# Tuning a nanobody against ribosomal protein bS6

The target is small ribosomal subunit protein bS6 from Acidobacteriota: MAEKRVYEVLFIVDPNTNDEELGRLSESFQQTVTEQGGAVVKVENLGRRTLAYKINHKSEGIYMLLEIEGTGREIAELERRMRVNDAVMRYMTVRVDRERKRAEKLRQRRARKASRRAKPVASAPTEAAEASEA

The starting nanobody, numbered sequentially along its chain, is: QVQLVETGGGLVQPGGSLRLSCTASGFISIFQPPTWYRQAPGKQRELVAVIYPFTGGANYTDSVRGRFTISRDNTKNMVYLQMNSLKPEDTAVYYCNVVGNDSWGQGTQVTVSS

Computed backbone of the complex, before any changes:
């Protein structure tokens, strides 16, 4: 069996879509993932945002984010359904599990290297940057 | 933050039925579908069911498909799990939640034993 992978899927929805329609669309995609054996770990409505380029003469869209754990089979079917859905203006999938592991290893190595040097003087508290030491 | 309270667990004989209830308070995004999980002793918590209120669909783990039914009462903000044809392997603490939420209630114990 393939290792579990983590994907972030961003899809952009027609700005004229109301909350009920957006909910149905989001749930249809979530259900697709679950039916294919994957798990939806996060669902976020990122809100209405300006597009970098116009799509179908529109300059904004509703941004939705799904975080999915699975094998990749779920992503192929999900993208197929997004591709043919008239309300979906654009979608993009990024596999993030390898990137997260790499970034965490670098963070740990920097922390170990910093602890071996005498008296580092980093004074700024940062809640977000390199904060995943926890 | 969402507060979840599960009720309705108990001791039941194999083949029996139970109905679990879940009350949620606090903010819940309408985009986060309701779920039920369970955790048997010494095992990891596993997804049992999810309901999709906008589409009206549901999905279940294979071991409970056809025996359990997740449902929602929109007027009372309550979620239910109807468990029929219960088996000893269904013995677990049952938790309700919503997709993406990291906070858990105390759960409700279901014990299926003769």
């Amino acid at each position: 069996m393939a290792e579990k992978r983590v994907y972030e899927v961003l899809f952009i929805v027609d700005p004229n879509t109301n909350d009920e329609e957006l909910g149905r669309l989001s749930e249809s995609f979530q259900q697709t993932v679950t039916e294919q054996g994957g798990a939806v770990v996060k669902v976020e409505n990122l809100g209405r945002r300006t597009l970098a380029y116009k799509i179908n003469h529109k300059s904004e869209g509703i941004y939705m984010l799904l975080e999915i754990e699975g094998t990749g089979r779920e992503i192929a079917e999900l993208e197929r359904r997004m591709r043919v859905n008239d309300a979906v203006m654009r979608y993009m999938t990024v596999r993030v599990d390898r990137e997260r592991k790499r970034a965490e290893k670098l963070r740990q190595r920097r922390a170990r290297k910093a602890s071996r040097r005498a008296k580092p003087v980093a004074s700024a508290p940062t809640e977000a940057a390199e904060a995943s030491e926890a | 933050q969402v507060q979840l309270v599960e009720t309705g667990g108990g001791l039941v004989q194999p083949g029996g039925s139970l109905r679990l209830s879940c009350t949620a308070s606090g903010f819940i995004s309408i985009f986060q579908p309701p779920t039920w999980y369970r955790q048997a002793p010494g095992k990891q918590r596993e997804l049992v069911a999810v309901i999709y209120p906008f589409t009206g669909g549901a999905n279940y783990t294979d071991s409970v498909r056809g025996r359990f039914t997740i449902s929602r009462d929109n007027t009372k903000n309550m979620v239910y799990l109807q468990m029929n044809s219960l088996k000893p392997e269904d013995t677990a603490v049952y938790y309700c939640n919503v997709v993406g939420n990291d906070s858990w209630g105390q759960g409700t114990q279901v014990t299926v034993s003769s």

Every structure and outcome here is computed, and nothing has been measured.

## CDR1 and CDR2

The binder's Phe31 rests on the target's Leu22, Gly23 and Asn45, and its Phe54 on Glu20, Gly23, Arg24 and Glu27. Would Phe31Leu + Phe54Tyr be a step backward?

Prediction: Yes, binding worsens, so the starting design remains the baseline. The mutant has no reliable docked position, and neither replacement can be singled out.

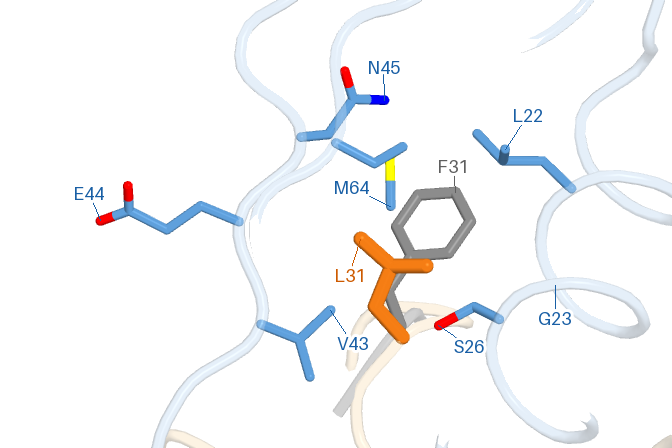
Phe31Leu near the target's Leu22, Gly23 and Asn45, with the old side chain gray, the new one orange and target residues blue. Throughout, dashed lines are the polar contacts of just the one model drawn; a bond that most other predictions lack is treated as absent in the text.

Gly57 in CDR2 only grazes the target's Gln31. Does Gly57Pro raise, lower or preserve predicted binding?

Prediction: It lowers it sharply, leaving no convincing complex. So slight a contact explains little, but the loop may need a backbone shape that proline cannot adopt.

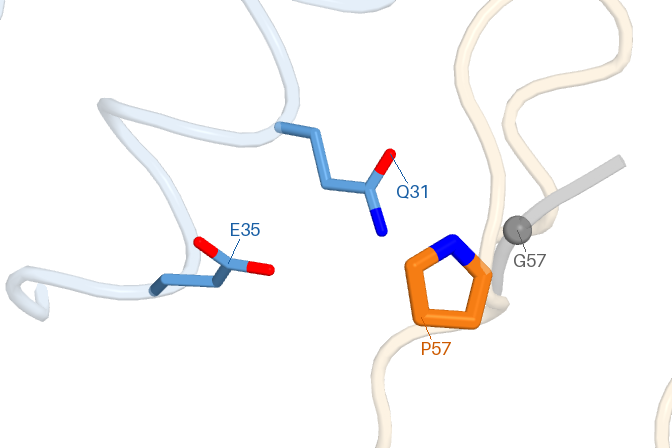
Gly57Pro overlaid on the baseline's pose, near the target's Gln31 and Glu35.

Thr55 in CDR2 lies against the target's Arg24 and Glu27, with a backbone hydrogen bond to the latter. Does Thr55Ile reduce predicted affinity?

Prediction: No, affinity seems to increase, and this mutant becomes the baseline. Ile55 keeps those contacts and adds the target's Gln31, while the binder's Phe31 reaches Met64. Isoleucine branches like threonine but is greasier, which probably suits the carbon stems of these polar helix residues.

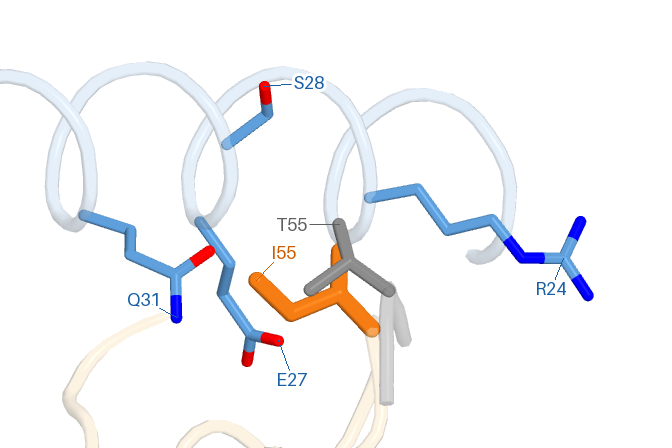
Thr55Ile beside the target's Arg24, Glu27 and Gln31.

Pro33 in CDR1 sits on the target's Gln30. Is predicted binding better after Pro33Phe, or not?

Prediction: Not. It is much worse, with no dependable binding mode. The loop may rely on proline's rigidity or compact shape.

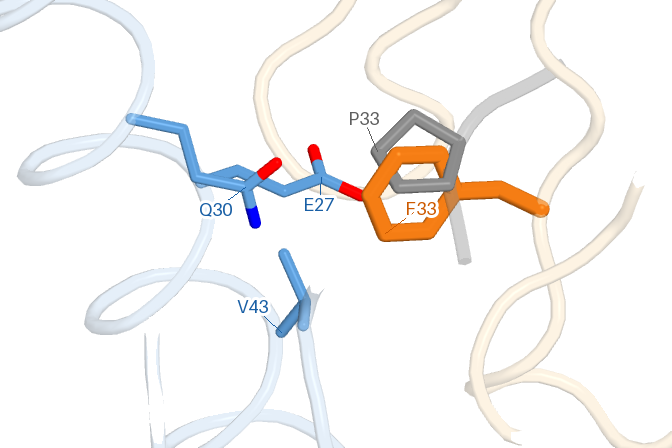
Pro33Phe near the target's Glu27, Gln30 and Val43.

## Position 55 on the helix

The baseline's Ile55 covers the target's Arg24, Glu27 and Gln31. Would Ile55Asn be a step backward?

Prediction: Yes, a long one, and the mutant cannot be placed with confidence. A polar amide is presumably a poor substitute for nonpolar packing here.

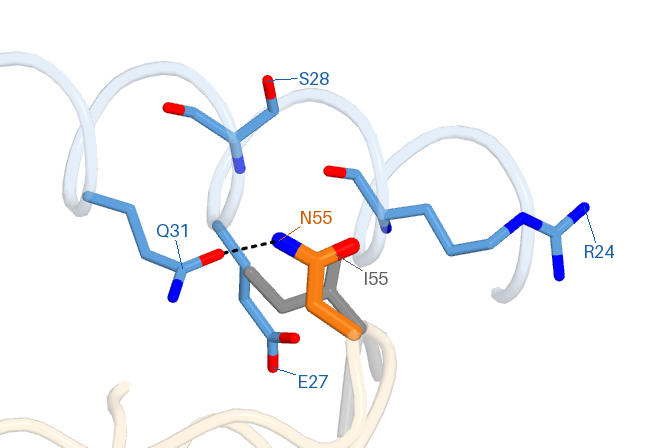
Ile55Asn beside the target's Arg24, Glu27 and Gln31.

Ile55 also hydrogen-bonds to the target's Glu27 through its backbone. Does Ile55Pro raise, lower or preserve predicted binding?

Prediction: It lowers it greatly, and no trustworthy complex emerges. Proline has no backbone NH to donate, so it probably forfeits that bond and may distort the loop.

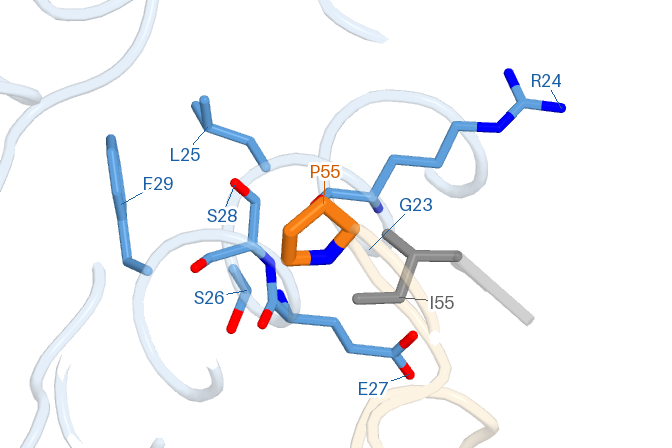
Ile55Pro overlaid on the baseline's pose, along the target's Gly23 to Phe29.

Ile55 touches both a positive and a negative target residue, Arg24 and Glu27. Does Ile55Arg reduce predicted affinity?

Prediction: Yes, affinity seems to fall steeply, so isoleucine stays. Arg55 keeps the backbone bond, touches the target's Glu27 and Ser28 and hydrogen-bonds to Gln31, but leaves Arg24. Lost packing and repulsion between the arginines may outweigh the new bond.

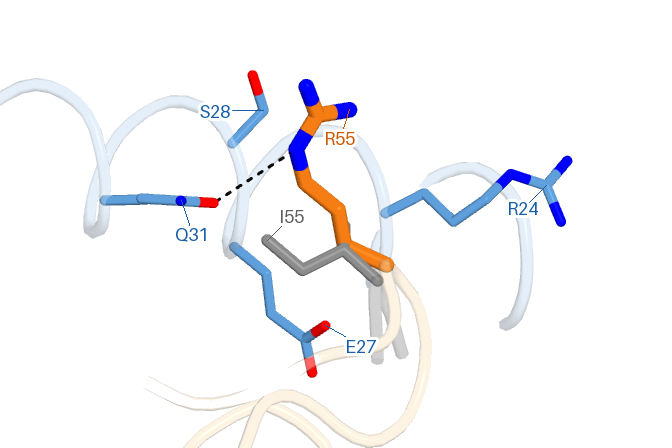
Ile55Arg among the target's Arg24, Glu27, Ser28 and Gln31.

## The CDR1 and CDR3 flanks

Ile30 in CDR1 touches the target's Asp19, and Val99 in CDR3 meets its strand residues Val40 and Val43. Is predicted binding better after Ile30Lys + Val99Ile, or not?

Prediction: Better, yes, and both replacements enter the baseline. Lys30 forms a salt bridge with the target's Asp19, and Ile99 extends its packing to Lys42. The binder's Phe31 trades Met64 for Asp19. Charge pairing and fuller strand coverage could each help, but their effects cannot be separated.

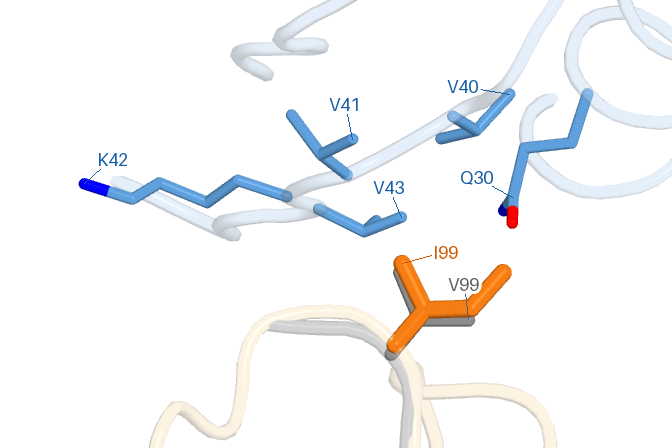
Val99Ile against the target's Val40, Lys42 and Val43.

## The ring-shaped side chains

Tyr52 in CDR2 leans on the target's Glu27 and Gln31. Would Tyr52Asn be a step backward?

Prediction: Yes, binding worsens. The nanobody docks differently, with Asn52 touching the target's Tyr53 and hydrogen-bonding to its backbone. The large ring probably helps hold the binder on the helix.

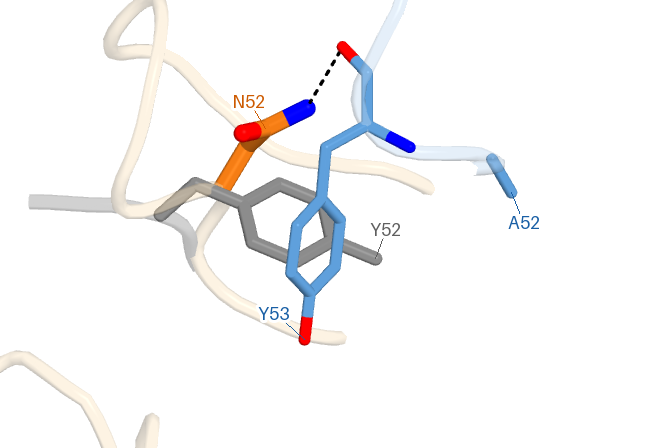
Tyr52Asn with the two binders overlaid, near the target's Ala52 and Tyr53.

The binder's Phe54 spans the target's Glu20, Gly23, Arg24 and Glu27. Does Phe54Ser raise, lower or preserve predicted binding?

Prediction: It lowers it. Ser54 adds a hydrogen bond to the target's Glu27 but gives up Glu20 and Gly23. The binder's Lys30 loses its salt bridge, and Phe31 shifts from Asp19 toward Ser26 and Met64. Glycine leaves a hollow on the helix that serine is likely too small to fill.

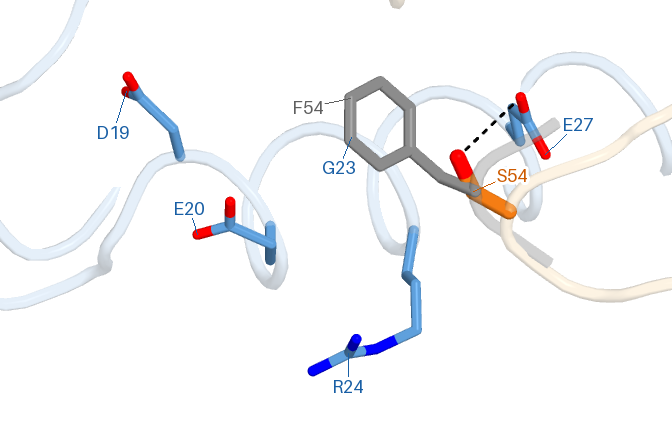
Phe54Ser beside the target's Glu20, Gly23, Arg24 and Glu27.

The binder's Pro33 still rests on the target's Gln30. Does Pro33Leu reduce predicted affinity?

Prediction: Yes, affinity seems to drop substantially. Leu33 touches the target's Glu27 as well as Gln30, but the binder's Lys30 and Phe31 stop packing against Asp19. As with phenylalanine, losing proline may unsettle CDR1.

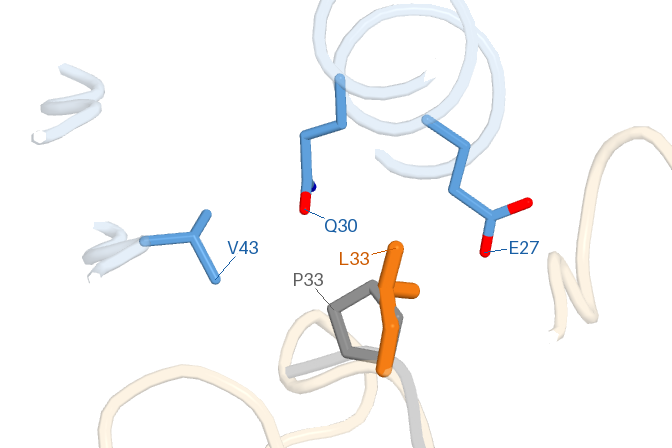
Pro33Leu near the target's Glu27, Gln30 and Val43.

The binder's Phe31 contacts the target's Asp19, Leu22, Gly23 and Asn45, while its Pro53 just brushes Glu27. Is predicted binding better after Phe31Leu + Pro53Asn, or not?

Prediction: Not. It is far worse. Asn53 gains a backbone hydrogen bond to the target's Glu27, but Leu31 makes only glancing contacts and Lys30 loses Asp19 altogether. Poorer packing, a looser CDR2 or both could be responsible.

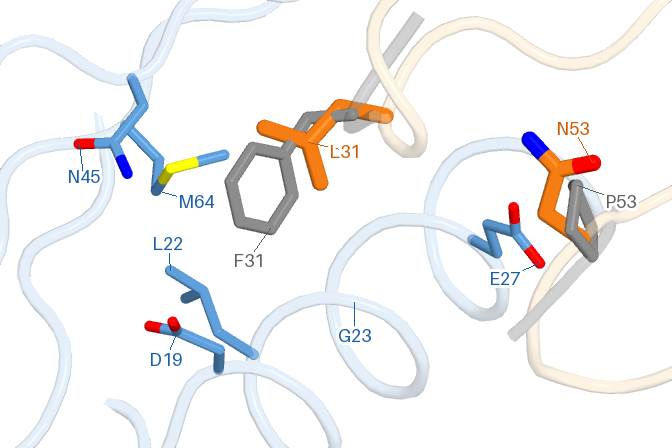
Phe31Leu + Pro53Asn with the target's Asp19, Leu22, Gly23, Glu27 and Asn45.

The binder's Phe31 has those same partners, and its Ile55 now lies on the target's Arg24 and Glu27. Would Phe31Pro + Ile55Phe be a step backward?

Prediction: Yes, binding worsens severely, with no credible docked structure. Proline removes a broad packing surface and phenylalanine may crowd the helix, so either could be the cause.

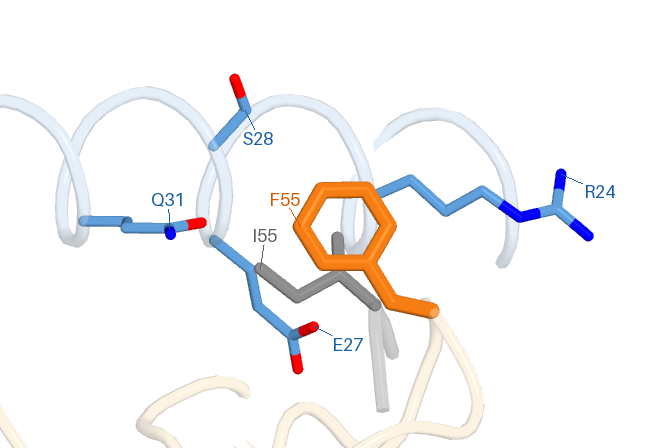
Ile55Phe beside the target's Arg24, Glu27 and Gln31.

## Where helix meets strand

Ile99 in CDR3 lies across the target's Val40, Lys42 and Val43. Does Ile99Met raise, lower or preserve predicted binding?

Prediction: It raises it, giving a new baseline. Met99 keeps the target's Val40 and trades the other two for Thr34 on the helix. The binder's Phe31 leaves Asp19 but gains a backbone hydrogen bond to Gln30, Pro33 reaches Glu27, and framework Leu47 meets Thr34. Flexible methionine may let the whole nanobody settle more snugly.

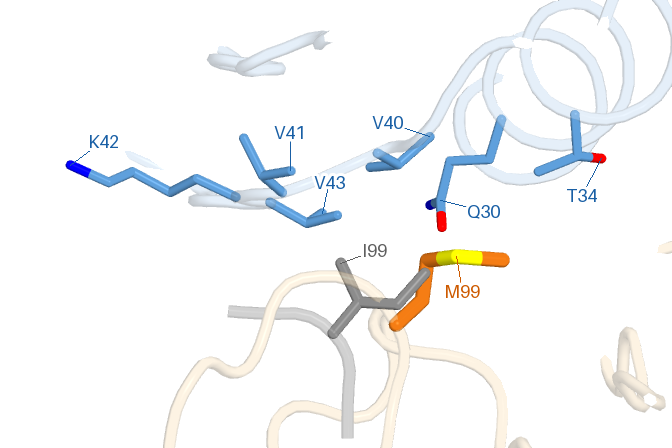
Ile99Met among the target's Thr34, Val40, Lys42 and Val43.

## Around the target's Gly23

The binder's Pro33 now touches the target's Glu27 and Gln30, and its Phe54 still covers Glu20, Gly23, Arg24 and Glu27. Does Pro33Thr + Phe54Tyr reduce predicted affinity?

Prediction: Yes, affinity seems to fall heavily, and the docking becomes uncertain. This fits the earlier losses at position 33, though tyrosine is never tested alone and may contribute.

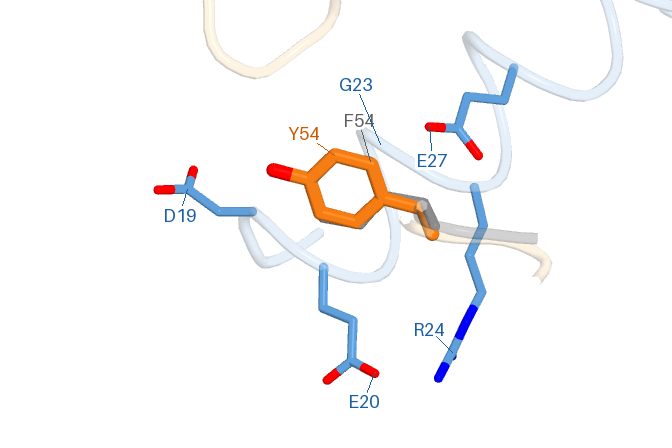
Phe54Tyr near the target's Glu20, Gly23, Arg24 and Glu27.

The binder's Phe31 sits on the target's Leu22, Gly23 and Asn45, and its Phe54 shares Gly23 while touching Glu20, Arg24 and Glu27. Is predicted binding better after Phe31Trp + Phe54Asp, or not?

Prediction: Not. It is much worse, without a reliable complex. Tryptophan may be too bulky, or aspartate may be repelled by the target's glutamates.

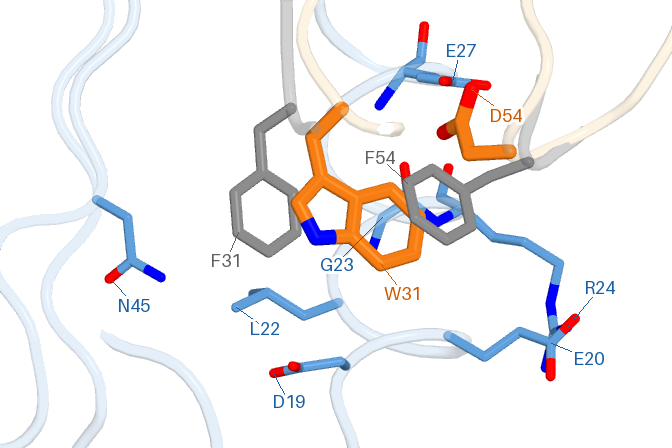
Phe31Trp + Phe54Asp overlaid on the baseline's pose, near the target's Glu20, Leu22, Gly23, Glu27 and Asn45.

The binder's Phe54 reaches from the target's Glu20 to Glu27. Would Phe54Ile be a step backward?

Prediction: Yes, binding worsens. Ile54 keeps its other partners but loses the target's Glu20. The binder's Phe31 picks up Met64 and Ile55 picks up Gln31, yet Asn59 loses hydrogen bonds to Gln31 and Glu35. Hydrophobicity alone apparently cannot replace the ring's flat shape and reach.

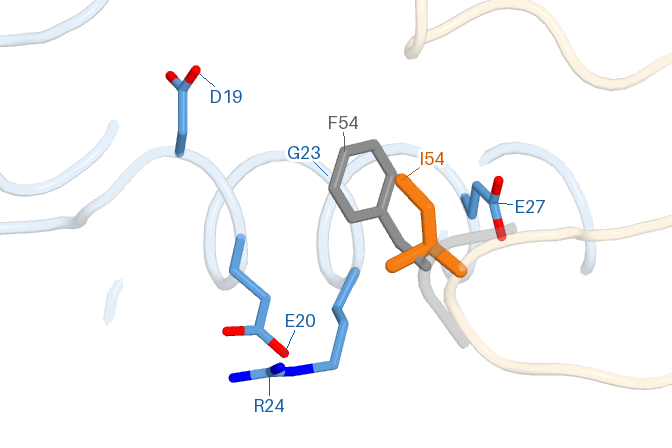
Phe54Ile beside the target's Glu20, Gly23, Arg24 and Glu27.

The binder's Phe54 and Ile55 both press on the target's Arg24 and bond to Glu27 through their backbones. Does Phe54Leu + Ile55Thr raise, lower or preserve predicted binding?

Prediction: It lowers it considerably. Leu54 misses the target's Glu20, Thr55 swaps packing on Glu27 for another hydrogen bond, and the binder's Asn59 again loses its bonds to Gln31 and Glu35. Reduced nonpolar coverage at both positions probably contributes.

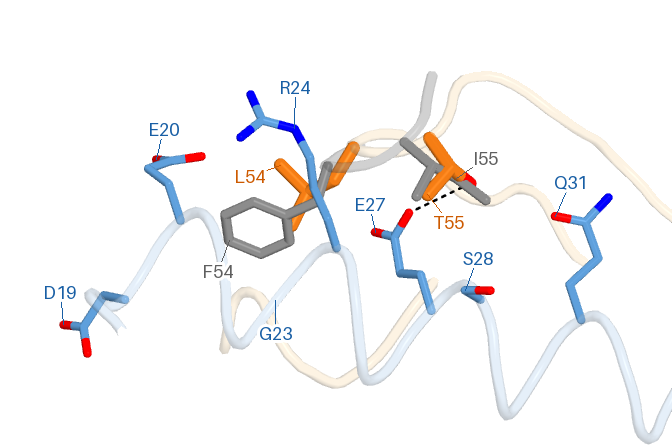
Phe54Leu + Ile55Thr with the target's Glu20, Gly23, Arg24 and Glu27.

## What bS6 wants from a binder

The best design is the starting nanobody with Ile30Lys + Thr55Ile + Val99Met. It has a confidently modelled interface and is predicted to bind far better than the start.

Its sequence is: QVQLVETGGGLVQPGGSLRLSCTASGFISKFQPPTWYRQAPGKQRELVAVIYPFIGGANYTDSVRGRFTISRDNTKNMVYLQMNSLKPEDTAVYYCNVMGNDSWGQGTQVTVSS

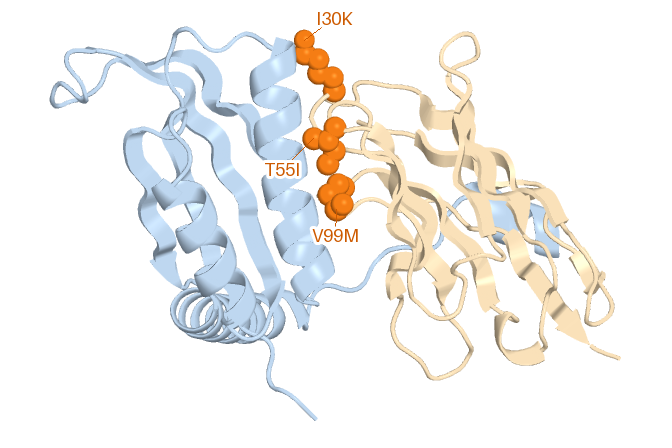
The final complex, with the target pale blue, the binder pale orange and side chains that differ from the start as orange spheres.

The predictions favor nonpolar coverage of the target's helix from Asp19 to Glu35, polar though it is. In CDR2, they favor aromatic Tyr52 and Phe54, branched, hydrophobic Ile55, and backbone hydrogen bonds from positions 54 and 55 to the target's Glu27. The binder's Asn59 adds polar contacts with Gln31 and Glu35.

In CDR1, they favor keeping Pro33 and probably Phe31, although the latter is only ever replaced in pairs. Lys30 opposite the target's Asp19 looks useful but is never tested alone. In CDR3, they favor flexible, nonpolar Met99 between the target's Thr34 and Val40.

The models argue against shrinking the CDR2 aromatics, replacing Pro33, putting proline at 55 or 57, and placing asparagine or arginine at 55. On this helix, trading packing for an extra hydrogen bond repeatedly comes with weaker predicted binding.